# Nanobody design against a RidA family protein from Actinomycetes

The target is a RidA family protein from Actinomycetes, and the binder is a single-domain antibody (nanobody, VHH). RidA proteins are best known for clearing reactive enamine and imine intermediates. Structures and outcomes alike are computed, resting on how a model judged each interface, and nothing here was measured.

Target: MHPQLDQYVATTEFAFHLAVSSDGLLYTQGVGPVSQTFEVIGGDDLVAQCEFTLKTLDSILEAGGSSRRHLLNWTIYLTDPQGTGEIGSKYLKILPQLCEFVGSHAPTATAAGVSCLFIPGQQIEISAIAKVADS

Starting binder: DVQLVESGGGLVQAGGSLGLSCAASGTISNINVMGWYRQAPGKQREMVATSTSDDYTSYADSAKGRFTISRDNAKNTVYLQMNSLKPEDTAVYYCNYIGLPSFMSARMYWGQGTQVTVSS

Computed backbone of the complex, before any changes:
Amino acid sequence: MHPQLDQYVATTEFAFHLAVSSDGLLYTQGVGPVSQTFEVIGGDDLVAQCEFTLKTLDSILEAGGSSRRHLLNWTIYLTDPQGTGEIGSKYLKILPQLCEFVGSHAPTATAAGVSCLFIPGQQIEISAIAKVADS
Amino acid sequence: DVQLVESGGGLVQAGGSLGLSCAASGTISNINVMGWYRQAPGKQREMVATSTSDDYTSYADSAKGRFTISRDNAKNTVYLQMNSLKPEDTAVYYCNYIGLPSFMSARMYWGQGTQVTVSS
């Protein structure tokens, strides 16, 4: 178990792996702006929540022998608790952060609205598939 | 096929003010983000301020309280009013445009940059 990954998991009892590699591919769990004590980091500010989420994802990718430049796919979940079906404004707010994270190495992507995420107040969660860089 | 033209840079004394302007032309999406980034010599380019087409603004900590981003959607133009300038604000300031021609296909465009120099 990588020490950096333990710093981002709220409880080790339920986290066997933050990421698993197989056949040169790295699969991450859903990553959110969640502290080790199950508190949302960033308050009700989606941009701040996204910043923490991306920092955590970056750390998980590096610990798994990958990087943000080796992303193949990510799925971005954004909350829509009012059920409007219109998450475009939320996506637009975080788009600069997403673009800067991937640079010229953009993965395939899905963005979807959900009524809620696991932690109350959580507005974003990202899961990813990446290529392992060392081989 | 989006072109960005920045203007308004120059030399200013510490404590002074400067206004930047950036006009976008070409194939402009109604759903976009425009913003200002800066790069000092030997440093990485960093975000200063962004403005979404639906009027959400975001600022770097170094800019909060001193800089104001605004936009004119009819002219596809974004502005950065910089007040209380410090020598550490010295950088090339770049205009940035991110358009959403489809839901997940974002294209990022950069201007040529305008120099801002703050003398002590």
């Amino acid at each position: 178990m990588h020490p950096q990954l333990d710093q981002y998991v709220a409880t080790t009892e339920f986290a066997f792996h933050l990421a698993v590699s197989s056949d040169g591919l790295l699969y991450t769990q859903g990553v959110g702006p969640v502290s080790q004590t199950f508190e949302v980091i960033g308050g009700d500010d989606l941009v701040a929540q996204c910043e923490f989420t991306l920092k955590t994802l970056d750390s998980i990718l590096e610990a798994g022998g990958s990087s943000r430049r080796h992303l193949l796919n990510w799925t971005i979940y954004l909350t829509d608790p009012q059920g409007t079906g219109e998450i475009g404004s939320k996506y637009l707010k975080i788009l600069p952060q997403l673009c800067e994270f991937v640079g010229s190495h953009a993965p395939t992507a899905t963005a979807a609205g959900v009524s809620c995420l696991f932690i109350p107040g959580q507005q974003i969660e990202i899961s990813a598939i990446a290529k392992v860089a060392d081989s | 096929d989006v072109q960005l033209v920045e203007s308004g840079g120059g030399l200013v004394q510490a404590g002074g003010s400067l206004g930047l302007s950036c006009a976008a032309s070409g194939t402009i999406s109604n759903i976009n983000v425009m913003g200002w980034y800066r790069q000092a010599p030997g440093k990485q380019r960093e975000m200063v301020a962004t403005s979404t087409s639906d009027d959400y603004t975001s600022y770097a900590d170094s800019a909060k309280g001193r800089f104001t981003i605004s936009r004119d959607n009819a002219k596809n133009t974004v502005y950065l009013q910089m007040n209380s300038l410090k020598p550490e604000d010295t950088a090339v300031y770049y205009c940035n445009y991110i358009g959403l021609p489809s839901f997940m296909s974002a294209r990022m465009y950069w201007g040529q940059g305008t120099q801002v120099t703050v003398s002590s």

Numbering runs sequentially along each chain as shown.

## The site

The starting binder was modelled on a largely nonpolar face of the target. Its centre was a helix presenting Ser89, Leu92, Lys93, Leu95, Pro96, Cys99 and Glu100, flanked by Val47 and by strand residues Ala109 and Ala111. From the binder, Ile31 and Val33 (CDR1) and Thr52 (CDR2) met Leu92. Asp54 (CDR2) hydrogen-bonded to Ser89, and Tyr56 (CDR2) covered Val47 and Lys93. In CDR3, Ile98 sat on Leu95, Pro96 and Cys99, Leu100 met Leu92, and Phe103 and Met104 reached the strand.

Each round below edited the baseline, meaning the best design so far.

## 1. Thr52, Ser53 and Asp54

The Thr52 to Trp, Ser53 to Trp, Asp54 to Ile variant probably binds the target worse, so the baseline stayed. In the baseline, Thr52 packed against the target's Leu92, Ser53 grazed it, and Asp54 hydrogen-bonded to Ser89. The model could not place the variant reliably. One likely cost is that isoleucine cannot make the hydrogen bond Asp54 made, though the three edits were not separated.

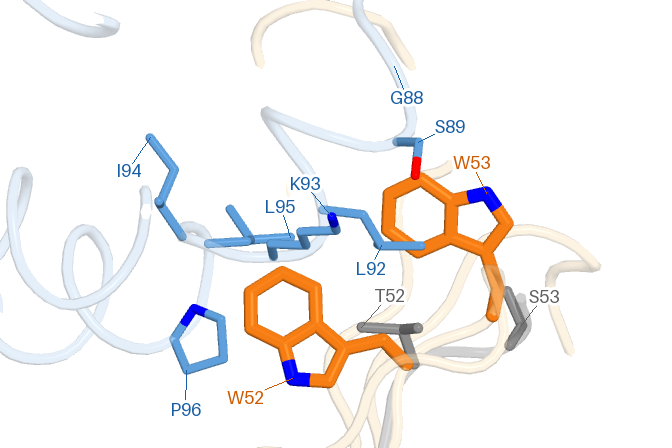
Thr52 to Trp and Ser53 to Trp, laid onto the earlier pose, near target residues Ser89, Leu92 and Pro96 (old side chains gray, new ones orange, target blue). The close-ups each come from a single predicted structure, whose polar contacts are dashed; a bond that most other predictions lack is treated as absent in the text.

## 2. Tyr56 and Ile98

When introduced into this binder, Tyr56 to Leu with Ile98 to Val is predicted to impair binding to the target. The baseline was kept. Tyr56 had covered target Val47 and Lys93, while Ile98 filled a patch made by Leu95, Pro96 and Cys99. No trustworthy pose came back for the pair. Valine is slightly smaller than isoleucine and may have filled that patch less well.

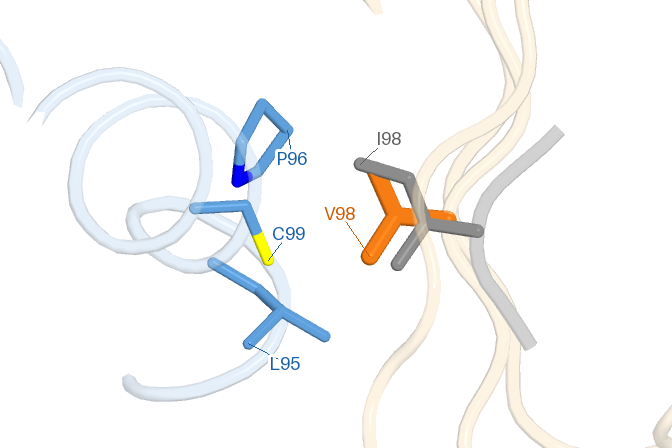
Ile98 to Val beside target residues Leu95, Pro96 and Cys99.

## 3. Asn32, Tyr56, Ser58 and Phe103

This variant carried Asn32 to Glu, Tyr56 to His, Ser58 to Gly and Phe103 to Leu, and its predicted verdict was destabilizing for binding. The baseline stood. Asn32 and Ser58 had only brushed the target, at Leu92 and Val47. Tyr56 lay on Val47 and Lys93, and Phe103 on Ala111. The variant's own contacts could not be read with confidence. Histidine's smaller, more polar ring probably covered Val47 less well than tyrosine did.

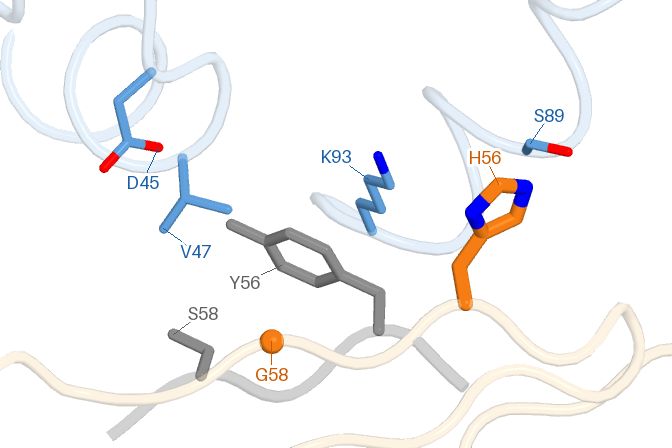
Tyr56 to His and Ser58 to Gly near target residues Asp45, Val47, Ser89 and Lys93.

## 4. Ile31 and Ser102

The Ile31 to Glu, Ser102 to Gly variant probably binds the target better, and both edits were carried into the baseline. Residue 31 touched the target's Leu92 before and after the edit, and residue 102 had no steady target contact either way. These contacts don't explain the gain, and neither edit can be credited alone.

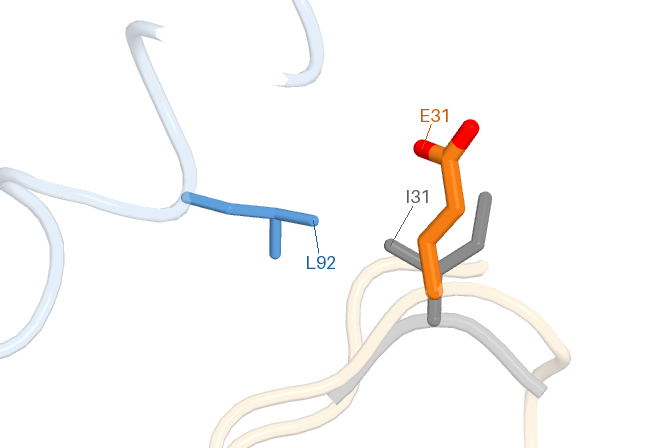
Ile31 to Glu beside target residue Leu92.

## 5. Glu31, Leu100 and Phe103

When introduced into this binder, Glu31 to Phe, Leu100 to Phe and Phe103 to Trp together are predicted to impair binding to the target severely. The baseline was unchanged. Glu31 had rested on Leu92, Leu100 on Tyr91 and Leu92, and Phe103 on Ala111. The variant had no dependable pose. Every new side chain was larger than the one it replaced, so crowding is a reasonable guess.

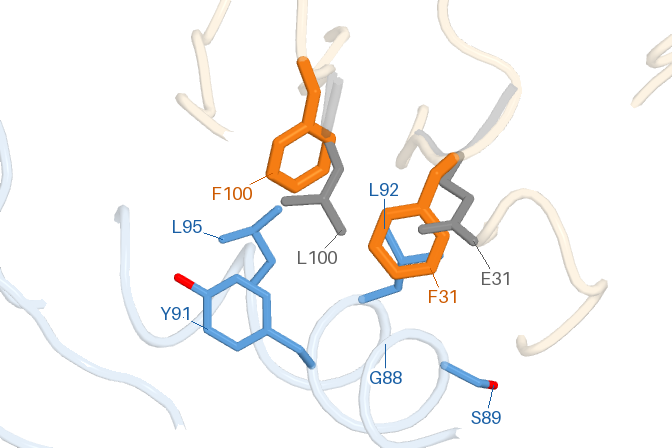
Glu31 to Phe and Leu100 to Phe, laid onto the earlier pose, near target residues Tyr91, Leu92 and Leu95.

## 6. Val33 and Tyr56

This variant combined Val33 to Asp with Tyr56 to Trp, and its predicted verdict was strongly destabilizing for binding. The baseline remained. Val33 had nestled against the target's Leu92 and Pro96, and Tyr56 against Val47 and Lys93. The variant's placement was too uncertain to compare. Aspartate would put a negative charge against two nonpolar residues, a probable penalty, but the tryptophan's share is unknown.

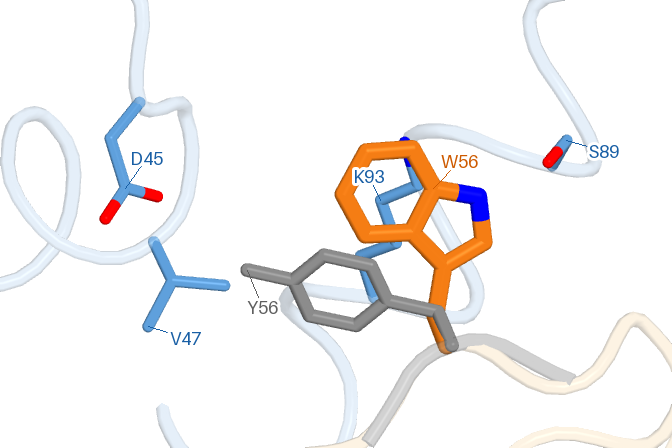
Tyr56 to Trp, laid onto the earlier pose, near target residues Asp45, Val47, Ser89 and Lys93.

## 7. Glu31, Met104 and Met108

The Glu31 to Ile, Met104 to Trp, Met108 to Val variant probably binds the target worse, and the baseline held. Ile31 still met Leu92, Val108 still met Cys99, and Leu100 gained contact with Leu95. Met104, however, had packed against Tyr91 and Ala109, and Trp104 held no steady contact. That loss is the likeliest reason, perhaps because tryptophan was too bulky there.

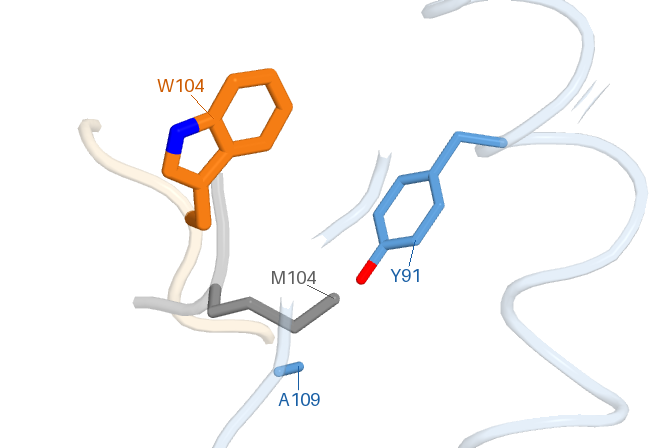
Met104 to Trp near target residues Tyr91 and Ala109.

## 8. Thr52, Tyr56, Ile98 and Leu100

When introduced into this binder, Thr52 to Val, Tyr56 to Thr, Ile98 to His and Leu100 to Tyr together are predicted to impair binding to the target severely. The baseline did not change. These four residues had spanned much of the site: Thr52 on Leu92 and Lys93, Tyr56 on Val47 and Lys93, Ile98 on Leu95, Pro96 and Cys99, and Leu100 on Tyr91 and Leu92. The new contacts could not be resolved. Threonine lacks the ring that covered Val47, which probably contributed.

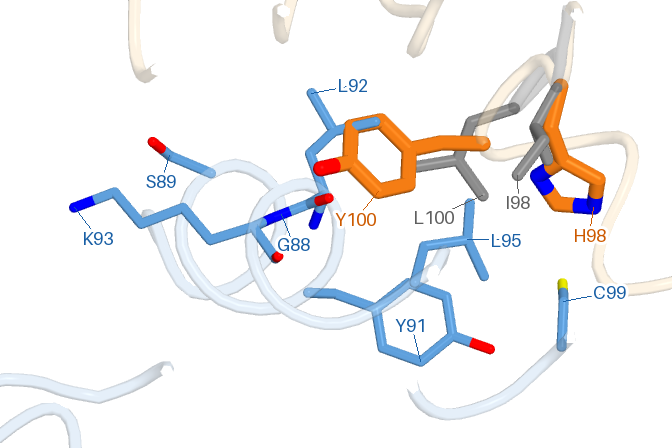
Ile98 to His and Leu100 to Tyr, laid onto the earlier pose, near target residues Tyr91, Leu92, Leu95 and Cys99.

## 9. Met108

This variant carried Met108 to Gln alone, and its predicted verdict was neutral for binding. The edit was not adopted. Met108 had packed against the target's Cys99, whereas Gln108 only skimmed it. Since a thinner contact cost nothing noticeable, this position probably contributes little.

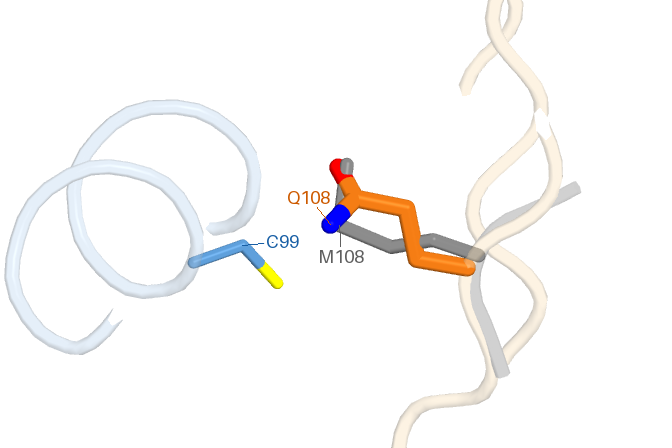
Met108 to Gln beside target residue Cys99.

## 10. Asn32, Thr52 and Ser53

The Asn32 to Ile, Thr52 to His, Ser53 to Phe variant probably binds the target much worse, leaving the baseline in place. Asn32 and Ser53 had made slight contact with Leu92, and Thr52 had packed on Leu92 and Lys93. The variant's pose was not reliable. Phenylalanine is far larger than serine and may have crowded the helix, as tryptophan may have at the same position in round 1.

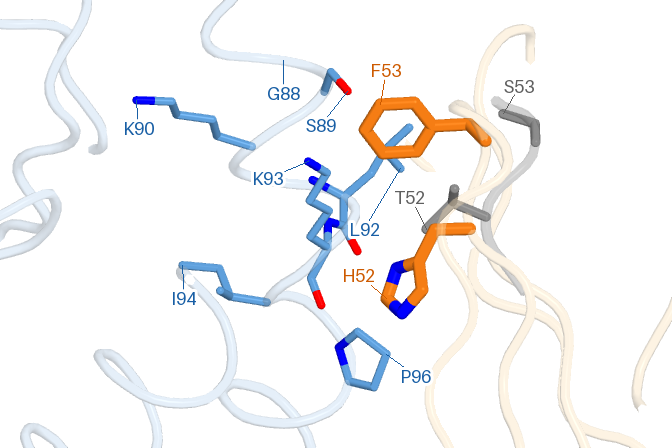
Thr52 to His and Ser53 to Phe, laid onto the earlier pose, near target residues Ser89, Leu92, Lys93 and Pro96.

## 11. Pro101

When introduced into this binder, Pro101 to Val is predicted to improve binding to the target, and it joined the baseline. Residue 101 had no steady target contact before or after, but its neighbours gained some. Leu100 reached Leu95, while Met104 packed on Thr110 and formed a hydrogen bond from its backbone to Tyr91. Valine lacks proline's backbone-restricting ring, so the loop may have settled more closely.

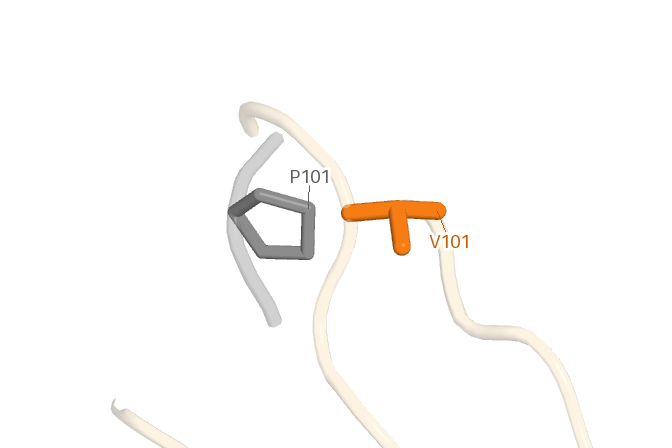
Pro101 to Val, with no target residue close enough to be drawn.

## 12. Asn30, Tyr56 and Met104

This variant combined Asn30 to Asp, Tyr56 to Phe and Met104 to Pro, and its predicted verdict was stabilizing for binding. All three edits entered the baseline. Residue 30 had no steady contact in either form. Phe56 gave up tyrosine's hydrogen bond to Asp45 but still covered Val47 and Lys93. Pro104 kept the backbone hydrogen bond to Tyr91 and the packing on Tyr91 and Ala109, though not that on Thr110 and Ala111. Phe103 now packed on Ile87, Tyr91 and Ala111, and this added nonpolar contact probably helped.

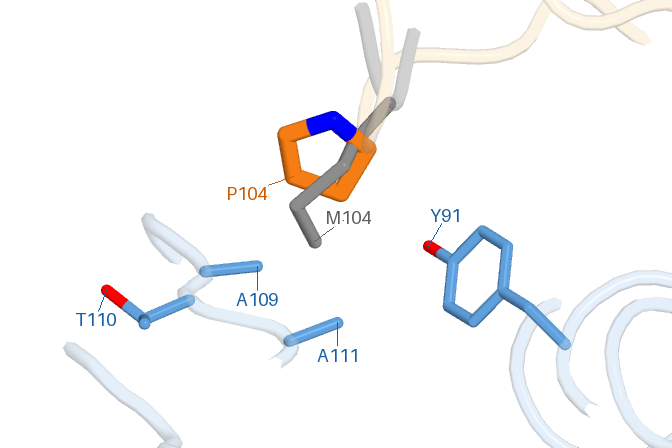
Met104 to Pro near target residues Tyr91, Ala109, Thr110 and Ala111.

## 13. Thr50, Asp54 and Pro104

The Thr50 to Met, Asp54 to Asn, Pro104 to Phe variant probably binds the target much worse, and the baseline stayed. Met50 kept Pro96 and added Lys93, and Met108 packed on Cys99. Asn54 lost the hydrogen bond to Ser89, keeping light touches there and on Leu92. Phe104 retained the backbone hydrogen bond and packing at Tyr91 but exchanged Ala109 for Ala111. Phe103 lost Ile87, Tyr91 and Ala111, possibly displaced by its bulky new neighbour.

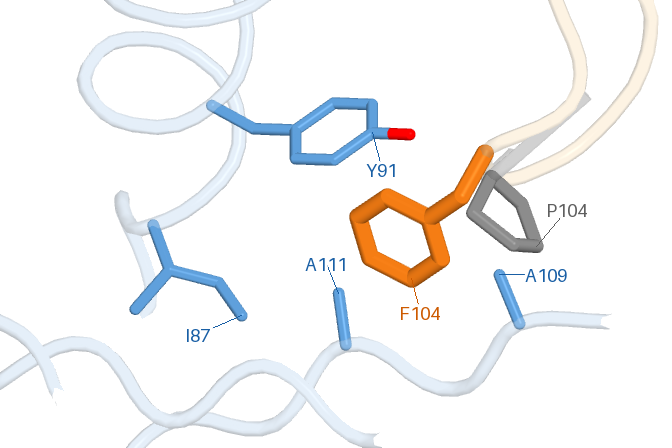
Pro104 to Phe near target residues Ile87, Tyr91, Ala109 and Ala111.

## 14. Ser58, Ile98 and Pro104

When introduced into this binder, Ser58 to Trp, Ile98 to Met and Pro104 to Asp together are predicted to impair binding to the target severely. The baseline was retained. Trp58 gained Val47, Pro96 and Gln97, and Leu100 gained Gly88. Asp104 kept the backbone hydrogen bond to Tyr91, moved its packing to Thr110 and Ala111, and hydrogen-bonded through its side chain to Ala111's backbone. Meanwhile Met98 lost Pro96, Glu31 and Thr52 lost Leu92, and Val33 lost Pro96. The new contacts apparently did not repay this nonpolar loss.

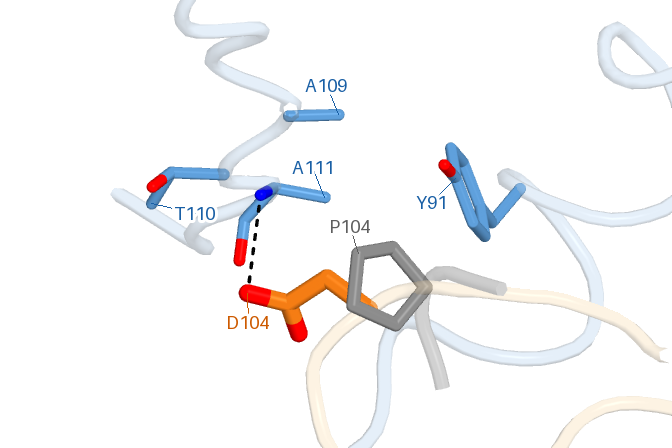
Pro104 to Asp near target residues Tyr91, Ala109, Thr110 and Ala111.

## 15. Asp55, Ser58, Ser105 and Met108

This variant carried Asp55 to Gly, Ser58 to Asn, Ser105 to Asn and Met108 to Gln, and its predicted verdict was stabilizing for binding. The baseline took on all four. Residues 55 and 105 had no steady target contact, residue 58 still just reached Val47, and residue 108 still just reached Cys99. Val33 even lost Leu92. The contacts leave the gain unexplained, and it belongs to the group.

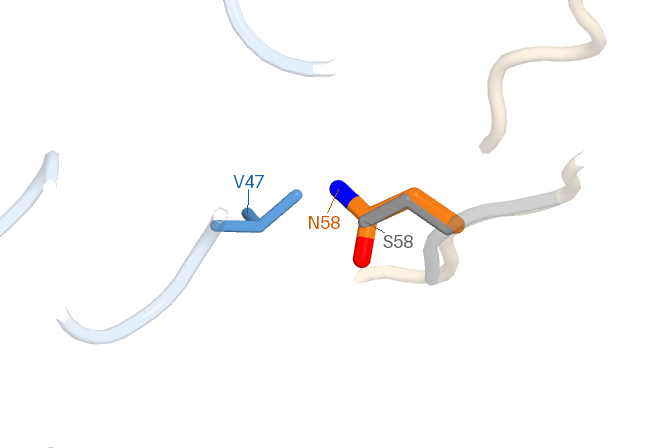
Ser58 to Asn beside target residue Val47.

## 16. Ile98

The Ile98 to Val variant probably binds the target much worse, so isoleucine stayed in the baseline. This was the only edit, which isolates its effect. Ile98 had packed on Leu95, Pro96 and Cys99, while Val98 kept Leu95 alone. Val33 regained Leu92, evidently not enough to compensate. The smaller side chain probably fills the patch poorly.

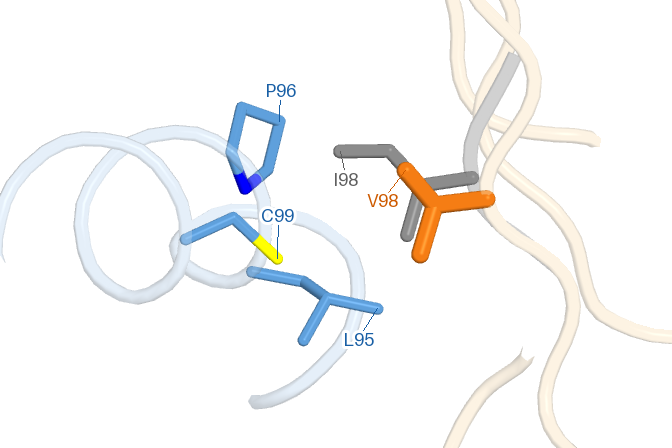
Ile98 to Val near target residues Leu95, Pro96 and Cys99.

## 17. Ser53, Phe56 and Leu100

When introduced into this binder, Ser53 to Phe, Phe56 to Leu and Leu100 to Arg together are predicted to impair binding to the target severely. The baseline was kept. Ser53 had grazed Leu92, Phe56 had covered Val47 and Lys93, and Leu100 had packed on Tyr91 and Leu92. The variant gave no firm pose. Arginine, like the phenylalanine and tyrosine tried earlier at position 100, is larger than leucine and may not fit.

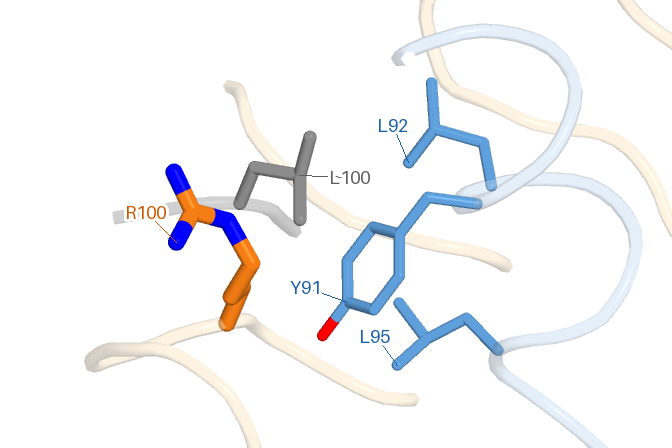
Leu100 to Arg near target residues Tyr91, Leu92 and Leu95.

## The final design

The best design overall was the baseline set in round 15, predicted to bind far better than the starting binder.

Final binder: DVQLVESGGGLVQAGGSLGLSCAASGTISDENVMGWYRQAPGKQREMVATSTSDGFTNYADSAKGRFTISRDNAKNTVYLQMNSLKPEDTAVYYCNYIGLVGFPNARQYWGQGTQVTVSS

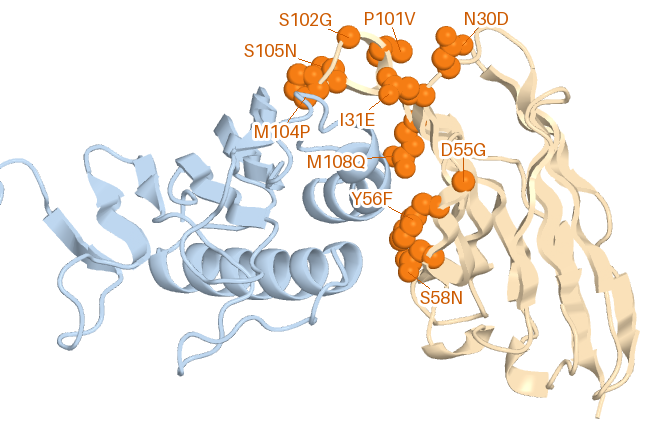
The whole final complex, target pale blue and binder pale orange, with side chains that differ from the start as orange spheres.

## What this target wants from a binder

The predictions favor a snug, mostly nonpolar surface over the target's helix, with CDR3 reaching the neighbouring strand. The firmest lesson is position 98: isoleucine suits Leu95, Pro96 and Cys99, and valine alone was costly. Valine at 101 is also favored on its own evidence, apparently through its neighbours' contacts.

The rest is less certain, because edits came together. Position 56 seems to want a phenylalanine or tyrosine ring over Val47 and Lys93; leucine, threonine, histidine and tryptophan appeared only in losing groups. Leucine at 100 and phenylalanine at 103 look worth keeping, as does a small nonpolar residue at 33. Proline at 104 accompanied a gain, whereas tryptophan, phenylalanine and aspartate there accompanied losses. Aspartate at 54 is favored for its hydrogen bond to Ser89.

Glutamate at 31 came with a gain despite lying near the target's Glu86, a like charge, so its benefit remains unexplained. Position 108 tolerates glutamine. The predictions advise against large aromatics at 53, bulkier side chains at 100, and trading established nonpolar contacts for new ones at the edge. Whether any of these designs truly binds is still unknown.